Researcher: The surface this antibody Fv covers is a set of strands and neighbouring loops on a cold-shock protein from Stenotrophomonas.

The target sequence is: MADTGLFLLSDVFGQEDDSGRLLQVTQVVCRCLECSCRFTGRPNEGLIDLPGGAILSCPKCPNRQAISLARFADFLQKNV

The starting Fv is: VH: EVKLLESGGGLVQPGGSQKLSCAASGFTFSSHQMSWVRQAPGKGLEWIGEISPGGSTTNYTPSLKDKFIISRDNAKNTLYLQMSKVRSEDTALYYCAREDYKGMDYWGQGTTLTVSS VL: DIVMTQAAFSNPVTLGTSASISCRSSKSITLSNGIAVLYWYLQKPGQSPQLLIYQGSKRASGVPDRFSSSGSGTDFTLRISRVEAEDVGVYYCAQDLQNYLTFGGGTKLEIK

Predicted structure:
């Protein structure tokens, strides 16, 4: 698991290019560190796609965080 | 005011299939994650799994994965548990529960599934 | 898997005295912010389970303040001051650190 300061990430899924480079995050399994809510961030349910990253948004409280693709990729290398 | 009522239990043959229902009222069903928990006679509680408010994400106890399918119909305020290839060890009282950030804060009274030996 | 371990029975207690119920997890269930993802549920005879404690120590709505929970890491204790006859039942600890929940085996509270 990886701690972003606002969320605890358990798993990350996304689309990769032919070289294995992460292009887009499509799913994040996580826990909100403000209210302890467990959720899976998906398009339309707690994950908002951005150029070069995504916003992770807790469904139960106002907690949210913009996280770069580079930070998600670093998680995948170190926590898989 | 919050009410959860399970149904669909009864006597079933080994190897059969069964679908349990949980009718919800007294709250905005589509805003809550829901879970199933079972309790074999004389045994403790066993969490089966959960489903997200929109129905897009399900999580299961790993050893029970592929045996159960949790679904929901938000238009009917109903939660479902589909079981396949039931065995005698599936005999239990099956509860549905509402989830909140505080845990499973409301539980139904359960429905009994009995798998004949 | 994170295993939650409880003794099947508490030491019997006299009405009006205190009881303690222990729960141990096989791994730490305390988050980086210091909050444990530990729950306590009570199942009274013939009834559905009810939530008592969440986030390691917070009482659920309507739960009397004579119920308290403490501990961190892997060792947790539910304490019931001034035990009443209504407190009889099976107490389950649970955790949900991962994307699934595990219950302890339950501890039956006995009155002398």
């Amino acid at each position: 698991m990886a701690d972003t300061g606002l969320f605890l990430l358990s798993d990350v899924f996304g689309q990769e290019d032919d070289s294995g480079r992460l292009l887009q995050v499509t799913q994040v399994v996580c826990r909100c560190l403000e209210c302890s809510c467990r959720f899976t961030g998906r398009p339309n349910e707690g994950l908002i796609d951005l150029p070069g990253g995504a916003i992770l948004s807790c469904p139960k409280c106002p907690n949210r965080q913009a996280i770069s693709l580079a930070r998600f990729a670093d998680f995948l290398q170190k926590n898989v | 005011e919050v009410k959860l009522l399970e149904s669909g239990g009864g006597l079933v043959q080994p190897g059969g299939s069964q679908k349990l229902s949980c009718a919800a009222s007294g709250f905005t069903f589509s805003s809550h994650q829901m879970s199933w928990v079972r309790q074999a006679p004389g045994k403790g509680l066993e969490w089966i799994g959960e489903i997200s408010p929109g129905g897009s994400t399900t999580n299961y106890t790993p050893s029970l994965k592929d045996k159960f399918i949790i679904s929901r119909d938000n238009a009917k305020n109903t939660l479902y548990l589909q079981m396949s290839k039931v065995r005698s060890e599936d005999t239990a009282l099956y509860y549905c529960a509402r989830e909140d950030y505080k845990g499973m804060d409301y539980w139904g009274q359960g429905t009994t599934l009995t798998v004949s030996s | 898997d994170i295993v939650m371990t409880q003794a099947a029975f508490s030491n019997p207690v006299t009405l009006g005295t205190s009881a303690s119920i222990s729960c141990r997890s096989s791994k730490s269930i305390t988050l980086s912010n210091g909050i444990a993802v530990l729950y306590w549920y009570l199942q009274k005879p013939g009834q559905s389970p009810q939530l008592l404690i969440y986030q390691g120590s917070k009482r659920a709505s309507g739960v009397p303040d004579r119920f308290s929970s403490s501990g961190s890491g892997t060792d947790f204790t539910l304490r019931i001051s001034r035990v009443e006859a209504e407190d009889v039942g099976v107490y389950y600890c649970a955790q949900d650190l991962q994307n699934y929940l595990t219950f302890g085996g339950g501890t039956k509270l006995e009155i002398k």

How do the two meet?

Modeller: The structures here are computed, and each effect comes from a prediction model's assessment of the interface, with nothing measured. Numbering is sequential along each chain, and antibody residues carry VH or VL. Target arginines R31 and R38 project from the strands. VL D96 forms salt bridges with both, and VH E50 pairs with R38. CDR-H2 hydrogen bonds to target R42 and E45, while CDR-L1 lies against target D3, R31 and L33.

Researcher: The first step combines VL L31->Y in CDR-L1 with VL L97->V in CDR-L3. What happens?

Modeller: Predicted affinity is far lower, so the starting design remains the running best. VL L31 rested against target R31 and L33, and VL L97 against target M1. The variant has no reliable pose. A bulkier ring or a shorter branch might spoil that packing, but the two effects cannot be separated.

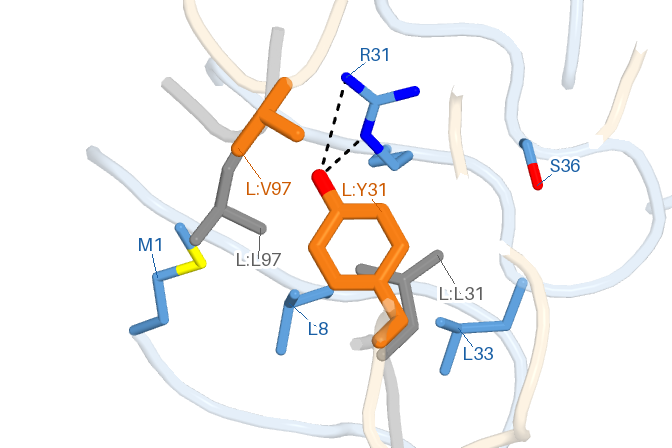
VL L31->Y and VL L97->V, with old side chains gray, new ones orange, and target M1, L8, R31, L33 and S36 blue. These views use one predicted model apiece and draw its polar contacts as dashes; the discussion ignores those that don't recur across predictions.

Researcher: What about VL D96->S, in CDR-L3?

Modeller: It is predicted to bind more weakly and is dropped. The aspartate held target R31 and R38 through salt bridges and backbone hydrogen bonds, and also packed against R38. The new complex cannot be placed with confidence, but serine is neutral, so lost charge pairing is the likely cost.

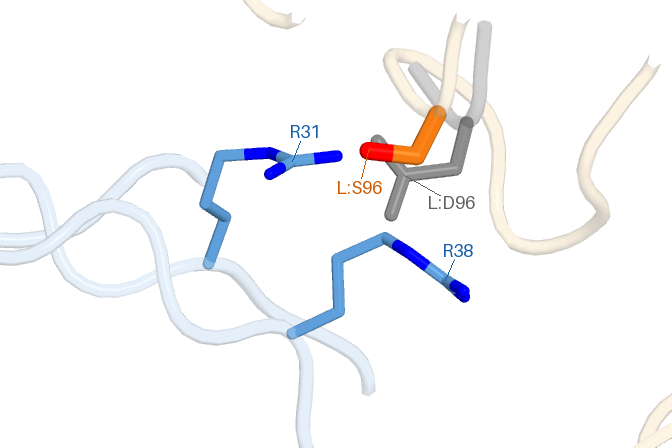
VL D96->S beside target R31 and R38.

Researcher: How do VH G54->L in CDR-H2 and VL S32->T in CDR-L1 fare together?

Modeller: They are expected to enhance affinity, and this becomes the running best. VH L54 keeps the backbone hydrogen bond to target E45 and adds packing against it, while VH S56 gains a backbone hydrogen bond to the same glutamate. VL T32 retains a hydroxyl and the bond to target D3. A closer fit around E45 may be the benefit, though neither mutation is tested alone.

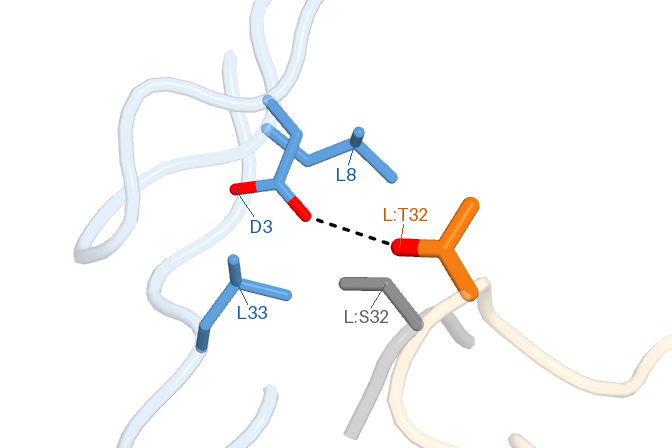
VL S32->T with target D3, L8 and L33.

Researcher: And VL L101->F, in CDR-L3?

Modeller: Predicted affinity is lower, so leucine stays. Either side chain only grazes target R38, but contacts shift elsewhere. VH E99 gains a salt bridge to target R38 and VL N99 a hydrogen bond to target S10. Meanwhile VH S56 loses its backbone bond to target E45, and VH Y101 its packing on target C35. The larger ring may change how the whole Fv sits.

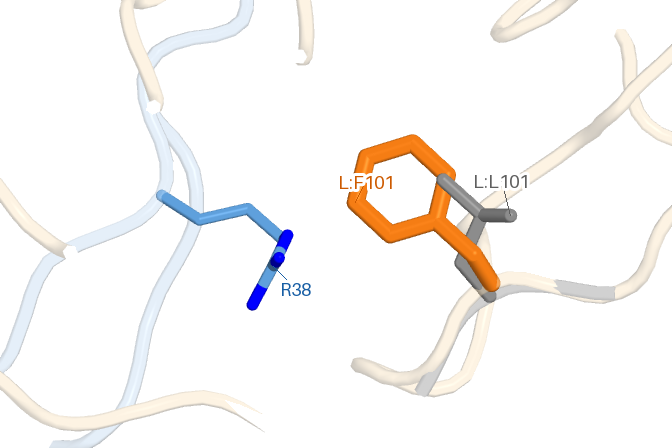
VL L101->F near target R38.

Researcher: What does VL V37->I do in CDR-L1?

Modeller: It leaves predicted affinity about the same and is not kept. Both branched, nonpolar residues lie against target R31. VL N33 loses its hydrogen bond to the backbone of target L33, and VL D96 its salt bridge to target R31. The contacts do not explain why those losses carry no clear cost.

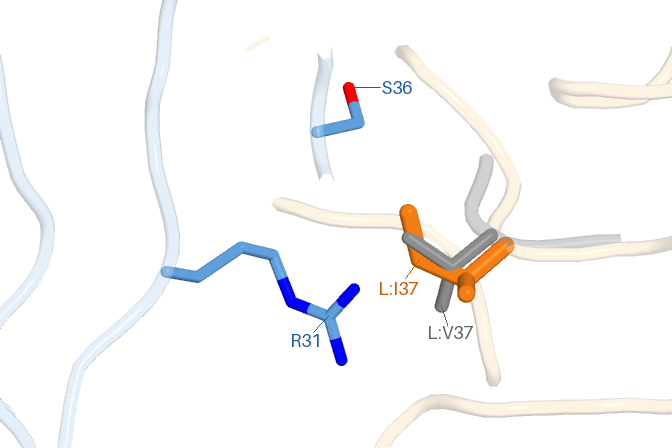
VL V37->I with target R31 and S36.

Researcher: The next step is VL D96->L. How does it compare?

Modeller: This variant is predicted to bind far more weakly, and the aspartate stays. Leucine has a similar branched shape but cannot form the salt bridges to target R31 and R38. No dependable pose emerges. Taken with the serine result, this suggests that the arginines need a negative partner here.

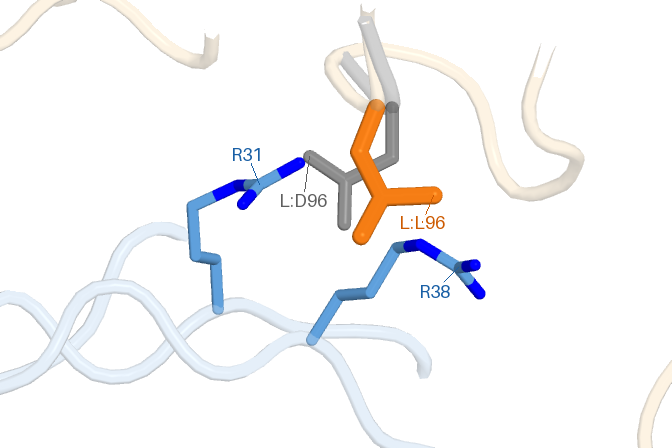
VL D96->L shown with target R31 and R38.

Researcher: What of VH S56->Y in CDR-H2 with VH E99->R in CDR-H3?

Modeller: The pair is expected to reduce affinity and is set aside. VH S56 made backbone hydrogen bonds to target R42 and E45, plus a further hydrogen bond to E45; tyrosine only packs against E45. VH E99 paired with target K60, whereas arginine puts positive charge near target R38. VL D96 also loses its salt bridge to target R31 and its packing on R38. Both lost bonds and repulsion could contribute.

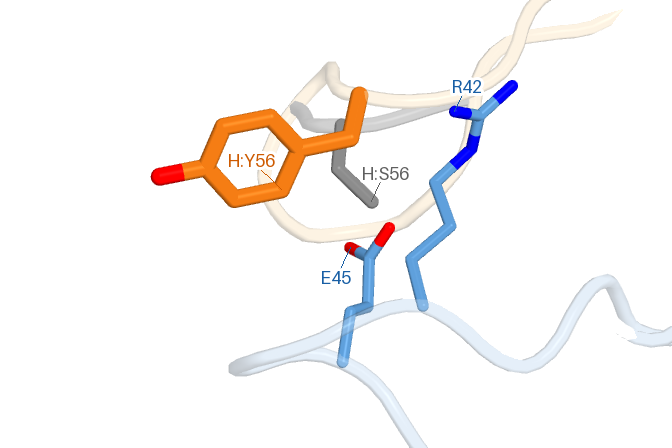
VH S56->Y beside target R42 and E45.

Researcher: Suppose CDR-H2 takes VH G55->Y and VH S56->R.

Modeller: Predicted affinity is much lower, and neither is kept. VH G55 only brushed target E45, while VH S56 hydrogen bonded to target R42 and E45. The variant's placement is uncertain, but two large side chains may crowd a turn that approaches the target with small ones.

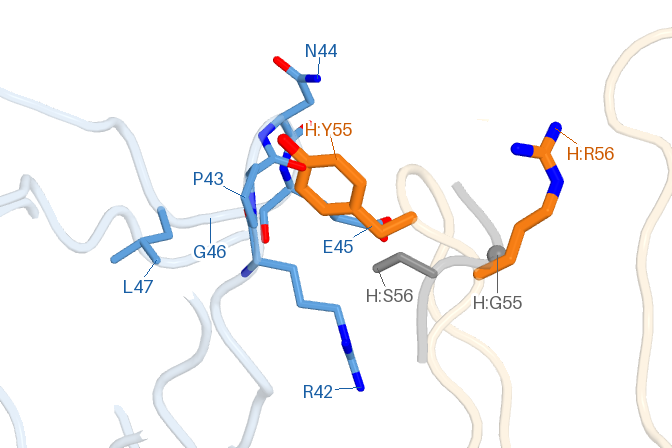
VH G55->Y and VH S56->R with the target stretch from R42 to L47.

Researcher: How about VH L54->H together with VL L101->H?

Modeller: That design is predicted to bind more weakly, so both leucines remain. VH H54 still packs against target E45 and hydrogen bonds to it, though the backbone bond is gone. VL H101 now hydrogen bonds to target R38, which also gains a salt bridge from VH E99. VH S56 adds contacts with target R42 but loses its backbone bond to target E45, and VH S52 loses its bond to E45 too. The new contacts apparently do not repay the disruption there.

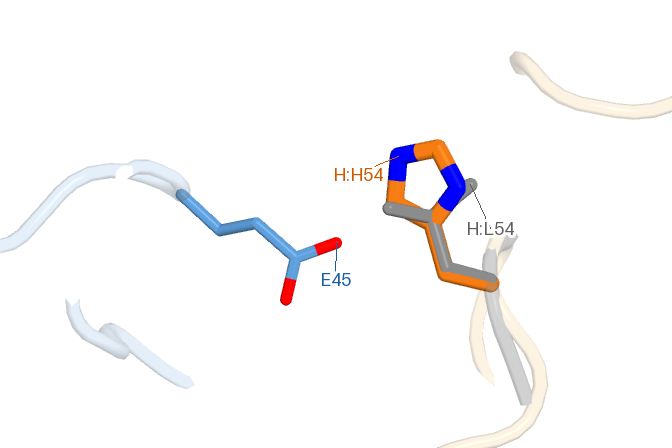
VH L54->H next to target E45.

Researcher: What follows from VL N33->I in CDR-L1 and VL Q55->V in CDR-L2?

Modeller: They are expected to reduce affinity sharply and are discarded. VL N33 hydrogen bonded to the backbone of target L33; VL Q55 did so to that of target C35 and packed against S36. Their nonpolar replacements cannot make such bonds and scarcely reach the target. VL T32 also loses its bond to target D3, and target R31 loses VL V37's packing and VL D96's salt bridge. One or both amides probably help seat VL.

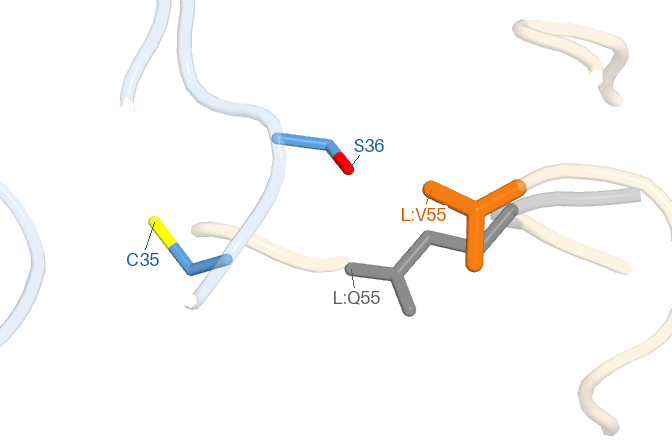
VL Q55->V with target C35 and S36.

Researcher: And VH L54->Y alone?

Modeller: Predicted affinity is lower, leaving the running best unchanged. Tyrosine keeps both the backbone hydrogen bond and the packing with target E45, while VL Q55 loses its packing on target S36. The local contacts do not explain the decline, though a ring may fit less comfortably than leucine.

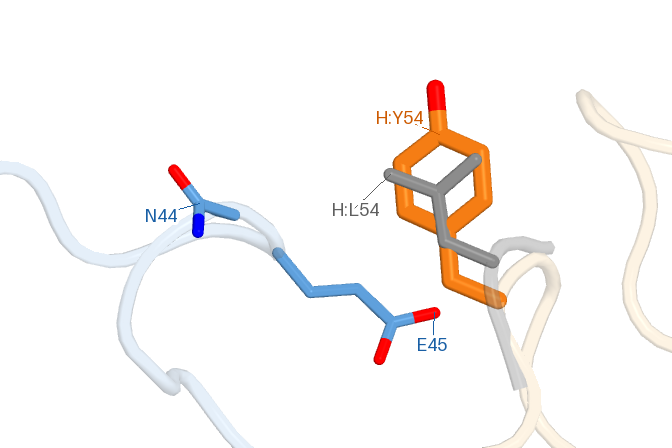
VH L54->Y near target N44 and E45.

Researcher: What does VH Y101->N do in CDR-H3?

Modeller: It is predicted to bind more tightly and becomes the running best. Asparagine lies against target C35 and K60, as tyrosine did. In addition, VH Q33 now packs against target K60, and VL Q55 hydrogen bonds to target S36. The smaller, neutral side chain may let neighbouring loops settle closer.

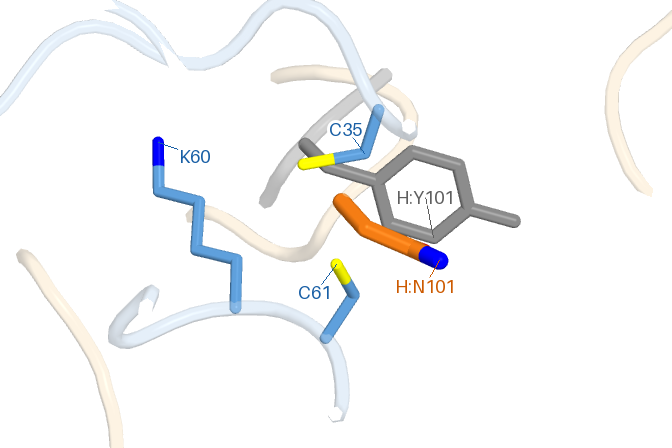
VH Y101->N with target C35, K60 and C61.

Researcher: How does VL I35->V, in CDR-L1, compare?

Modeller: Predicted affinity is essentially unchanged, and isoleucine stays. Both residues make only glancing contact with target S36, so trimming one carbon probably removes little that the interface uses.

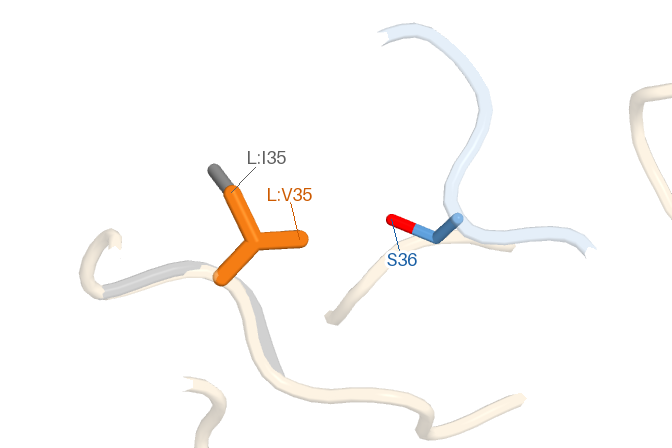
VL I35->V beside target S36.

Researcher: The next step pairs VH H32->Y in CDR-H1 with VL N99->Q in CDR-L3. What is the result?

Modeller: Predicted affinity is higher, and both mutations join the running best. VL N99 only skimmed target R38, whereas glutamine, one carbon longer, packs against target V29. VH position 32 has no consistent target contact before or after. The added reach is a plausible explanation, but an indirect contribution from the tyrosine cannot be excluded.

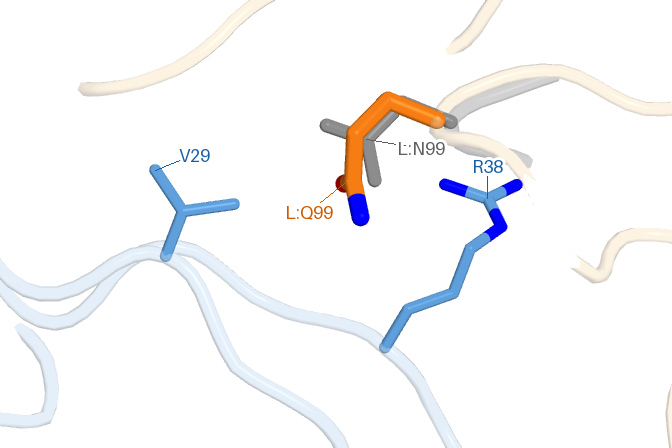
VL N99->Q with target V29 and R38.

Researcher: What about VH E50->K in CDR-H2 with VL Q99->R?

Modeller: These are expected to reduce affinity greatly, so neither carries forward. VH E50 formed a salt bridge with target R38, and VL Q99 rested against target V29. There is no trustworthy new pose. Removing an acid and adding two positive side chains near an arginine plausibly causes repulsion, although each mutation's share is unknown.

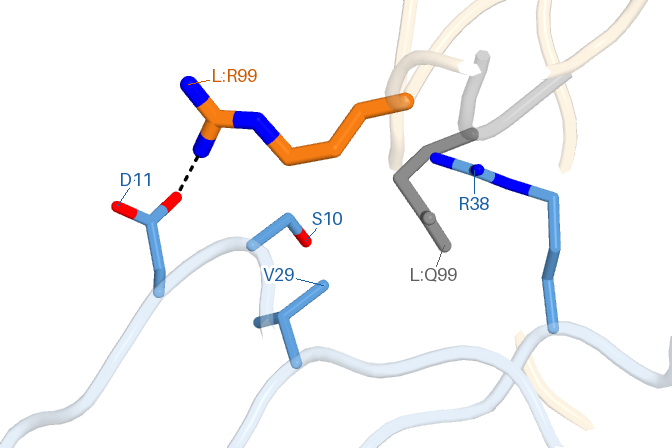
VL Q99->R among target S10, D11, V29 and R38.

Researcher: And VH S56->I with VH N101->K?

Modeller: The variant is predicted to bind more weakly and is dropped. VH I56 trades serine's hydrogen bonds to target R42 and E45 for packing. VH K101 still lies against target C35 and K60, and VL Q55 gains packing on C35. The cost could come from the missing bonds, from placing one lysine beside another, or from both.

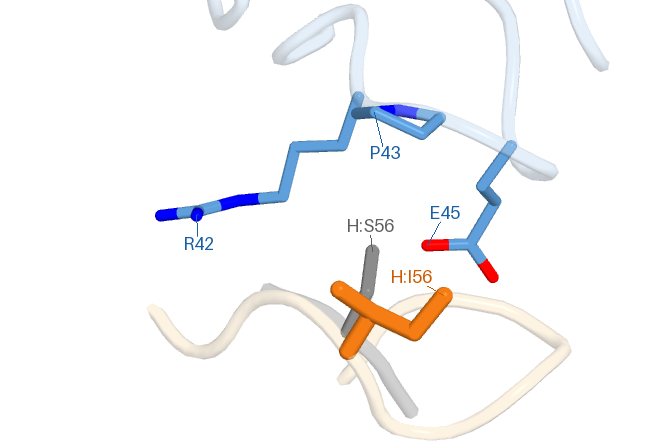
VH S56->I with target R42, P43 and E45.

Researcher: How do VL D96->R and VL Y100->F fare in CDR-L3?

Modeller: Predicted affinity is far lower, and the running best stands. VL D96 bridged target R31 and R38, while VL Y100 hardly met R38. The variant cannot be positioned reliably. Charge reversal beside two arginines is the likelier cause, given the earlier aspartate replacements, though this step does not isolate it.

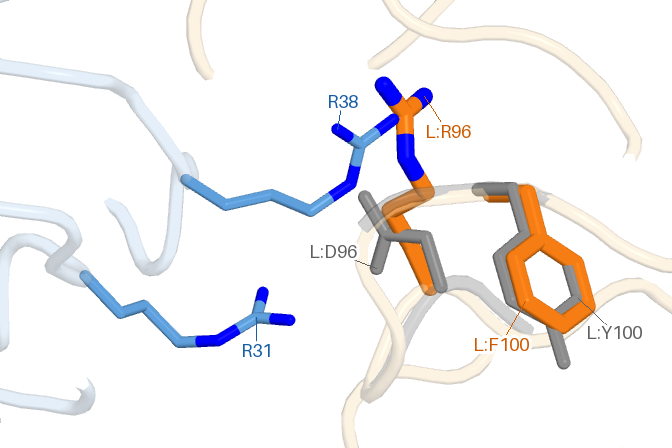
VL D96->R and VL Y100->F with target R31 and R38.

Researcher: What happens with VH N101->D and VL Y100->R?

Modeller: Together they are expected to reduce affinity, and neither is kept. VH D101 packs against target C35 and K60 as before, gaining no salt bridge despite its charge. VL R100, like the tyrosine, only grazes target R38, and VL V37 loses its packing on target R31. Positive charge near R38 may be unfavorable, but the contacts do not settle the cause.

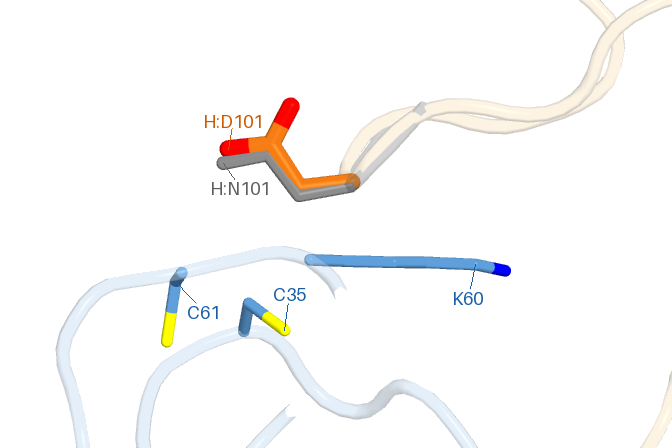
VH N101->D beside target C35, K60 and C61.

Researcher: Which design is best overall?

Modeller: The one carrying VH H32->Y, VH G54->L, VH Y101->N, VL S32->T and VL N99->Q. It is predicted to bind far more tightly than the start, with a confidently modelled interface.

Its sequence is: VH: EVKLLESGGGLVQPGGSQKLSCAASGFTFSSYQMSWVRQAPGKGLEWIGEISPLGSTTNYTPSLKDKFIISRDNAKNTLYLQMSKVRSEDTALYYCAREDNKGMDYWGQGTTLTVSS VL: DIVMTQAAFSNPVTLGTSASISCRSSKSITLTNGIAVLYWYLQKPGQSPQLLIYQGSKRASGVPDRFSSSGSGTDFTLRISRVEAEDVGVYYCAQDLQQYLTFGGGTKLEIK

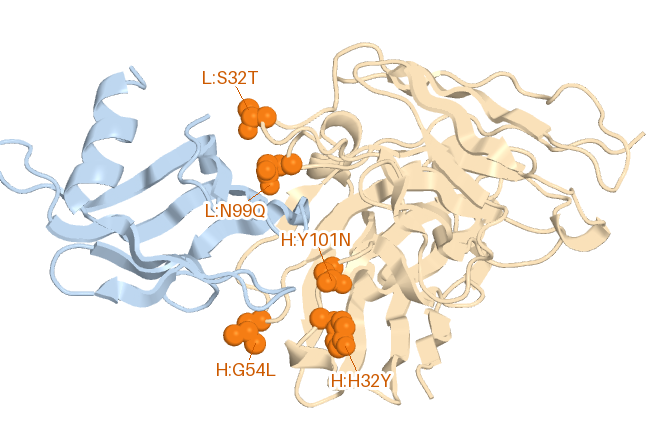
The whole final complex, with the target pale blue, the binder pale orange and side chains that differ from the start as orange spheres.

Researcher: So what does this target want from a binder?

Modeller: The predictions favor acids facing its basic residues: VL D96 at target R31 and R38, VH E50 at target R38, and VH E99 at target K60. The evidence is strongest for VL D96, the only one of these changed alone. Around target R42 and E45, they favor small hydroxyl residues at VH S52, S56 and T57, with leucine preferred to tyrosine at VH position 54.

The favored design also keeps amides at VL N33 and Q55 to bond with the target backbone, a hydroxyl at VL T32 for target D3, and aliphatic packing from VL L31 and V37 on target R31. Asparagine suits VH position 101, and VL Q99 reaches target V29, though its benefit is seen only alongside VH Y32.

The predictions argue against positive charge near the target's arginines, rings at VL position 101, and bulky or nonpolar replacements for the hydrogen-bonding residues, with the caution that much of this evidence comes from paired mutations.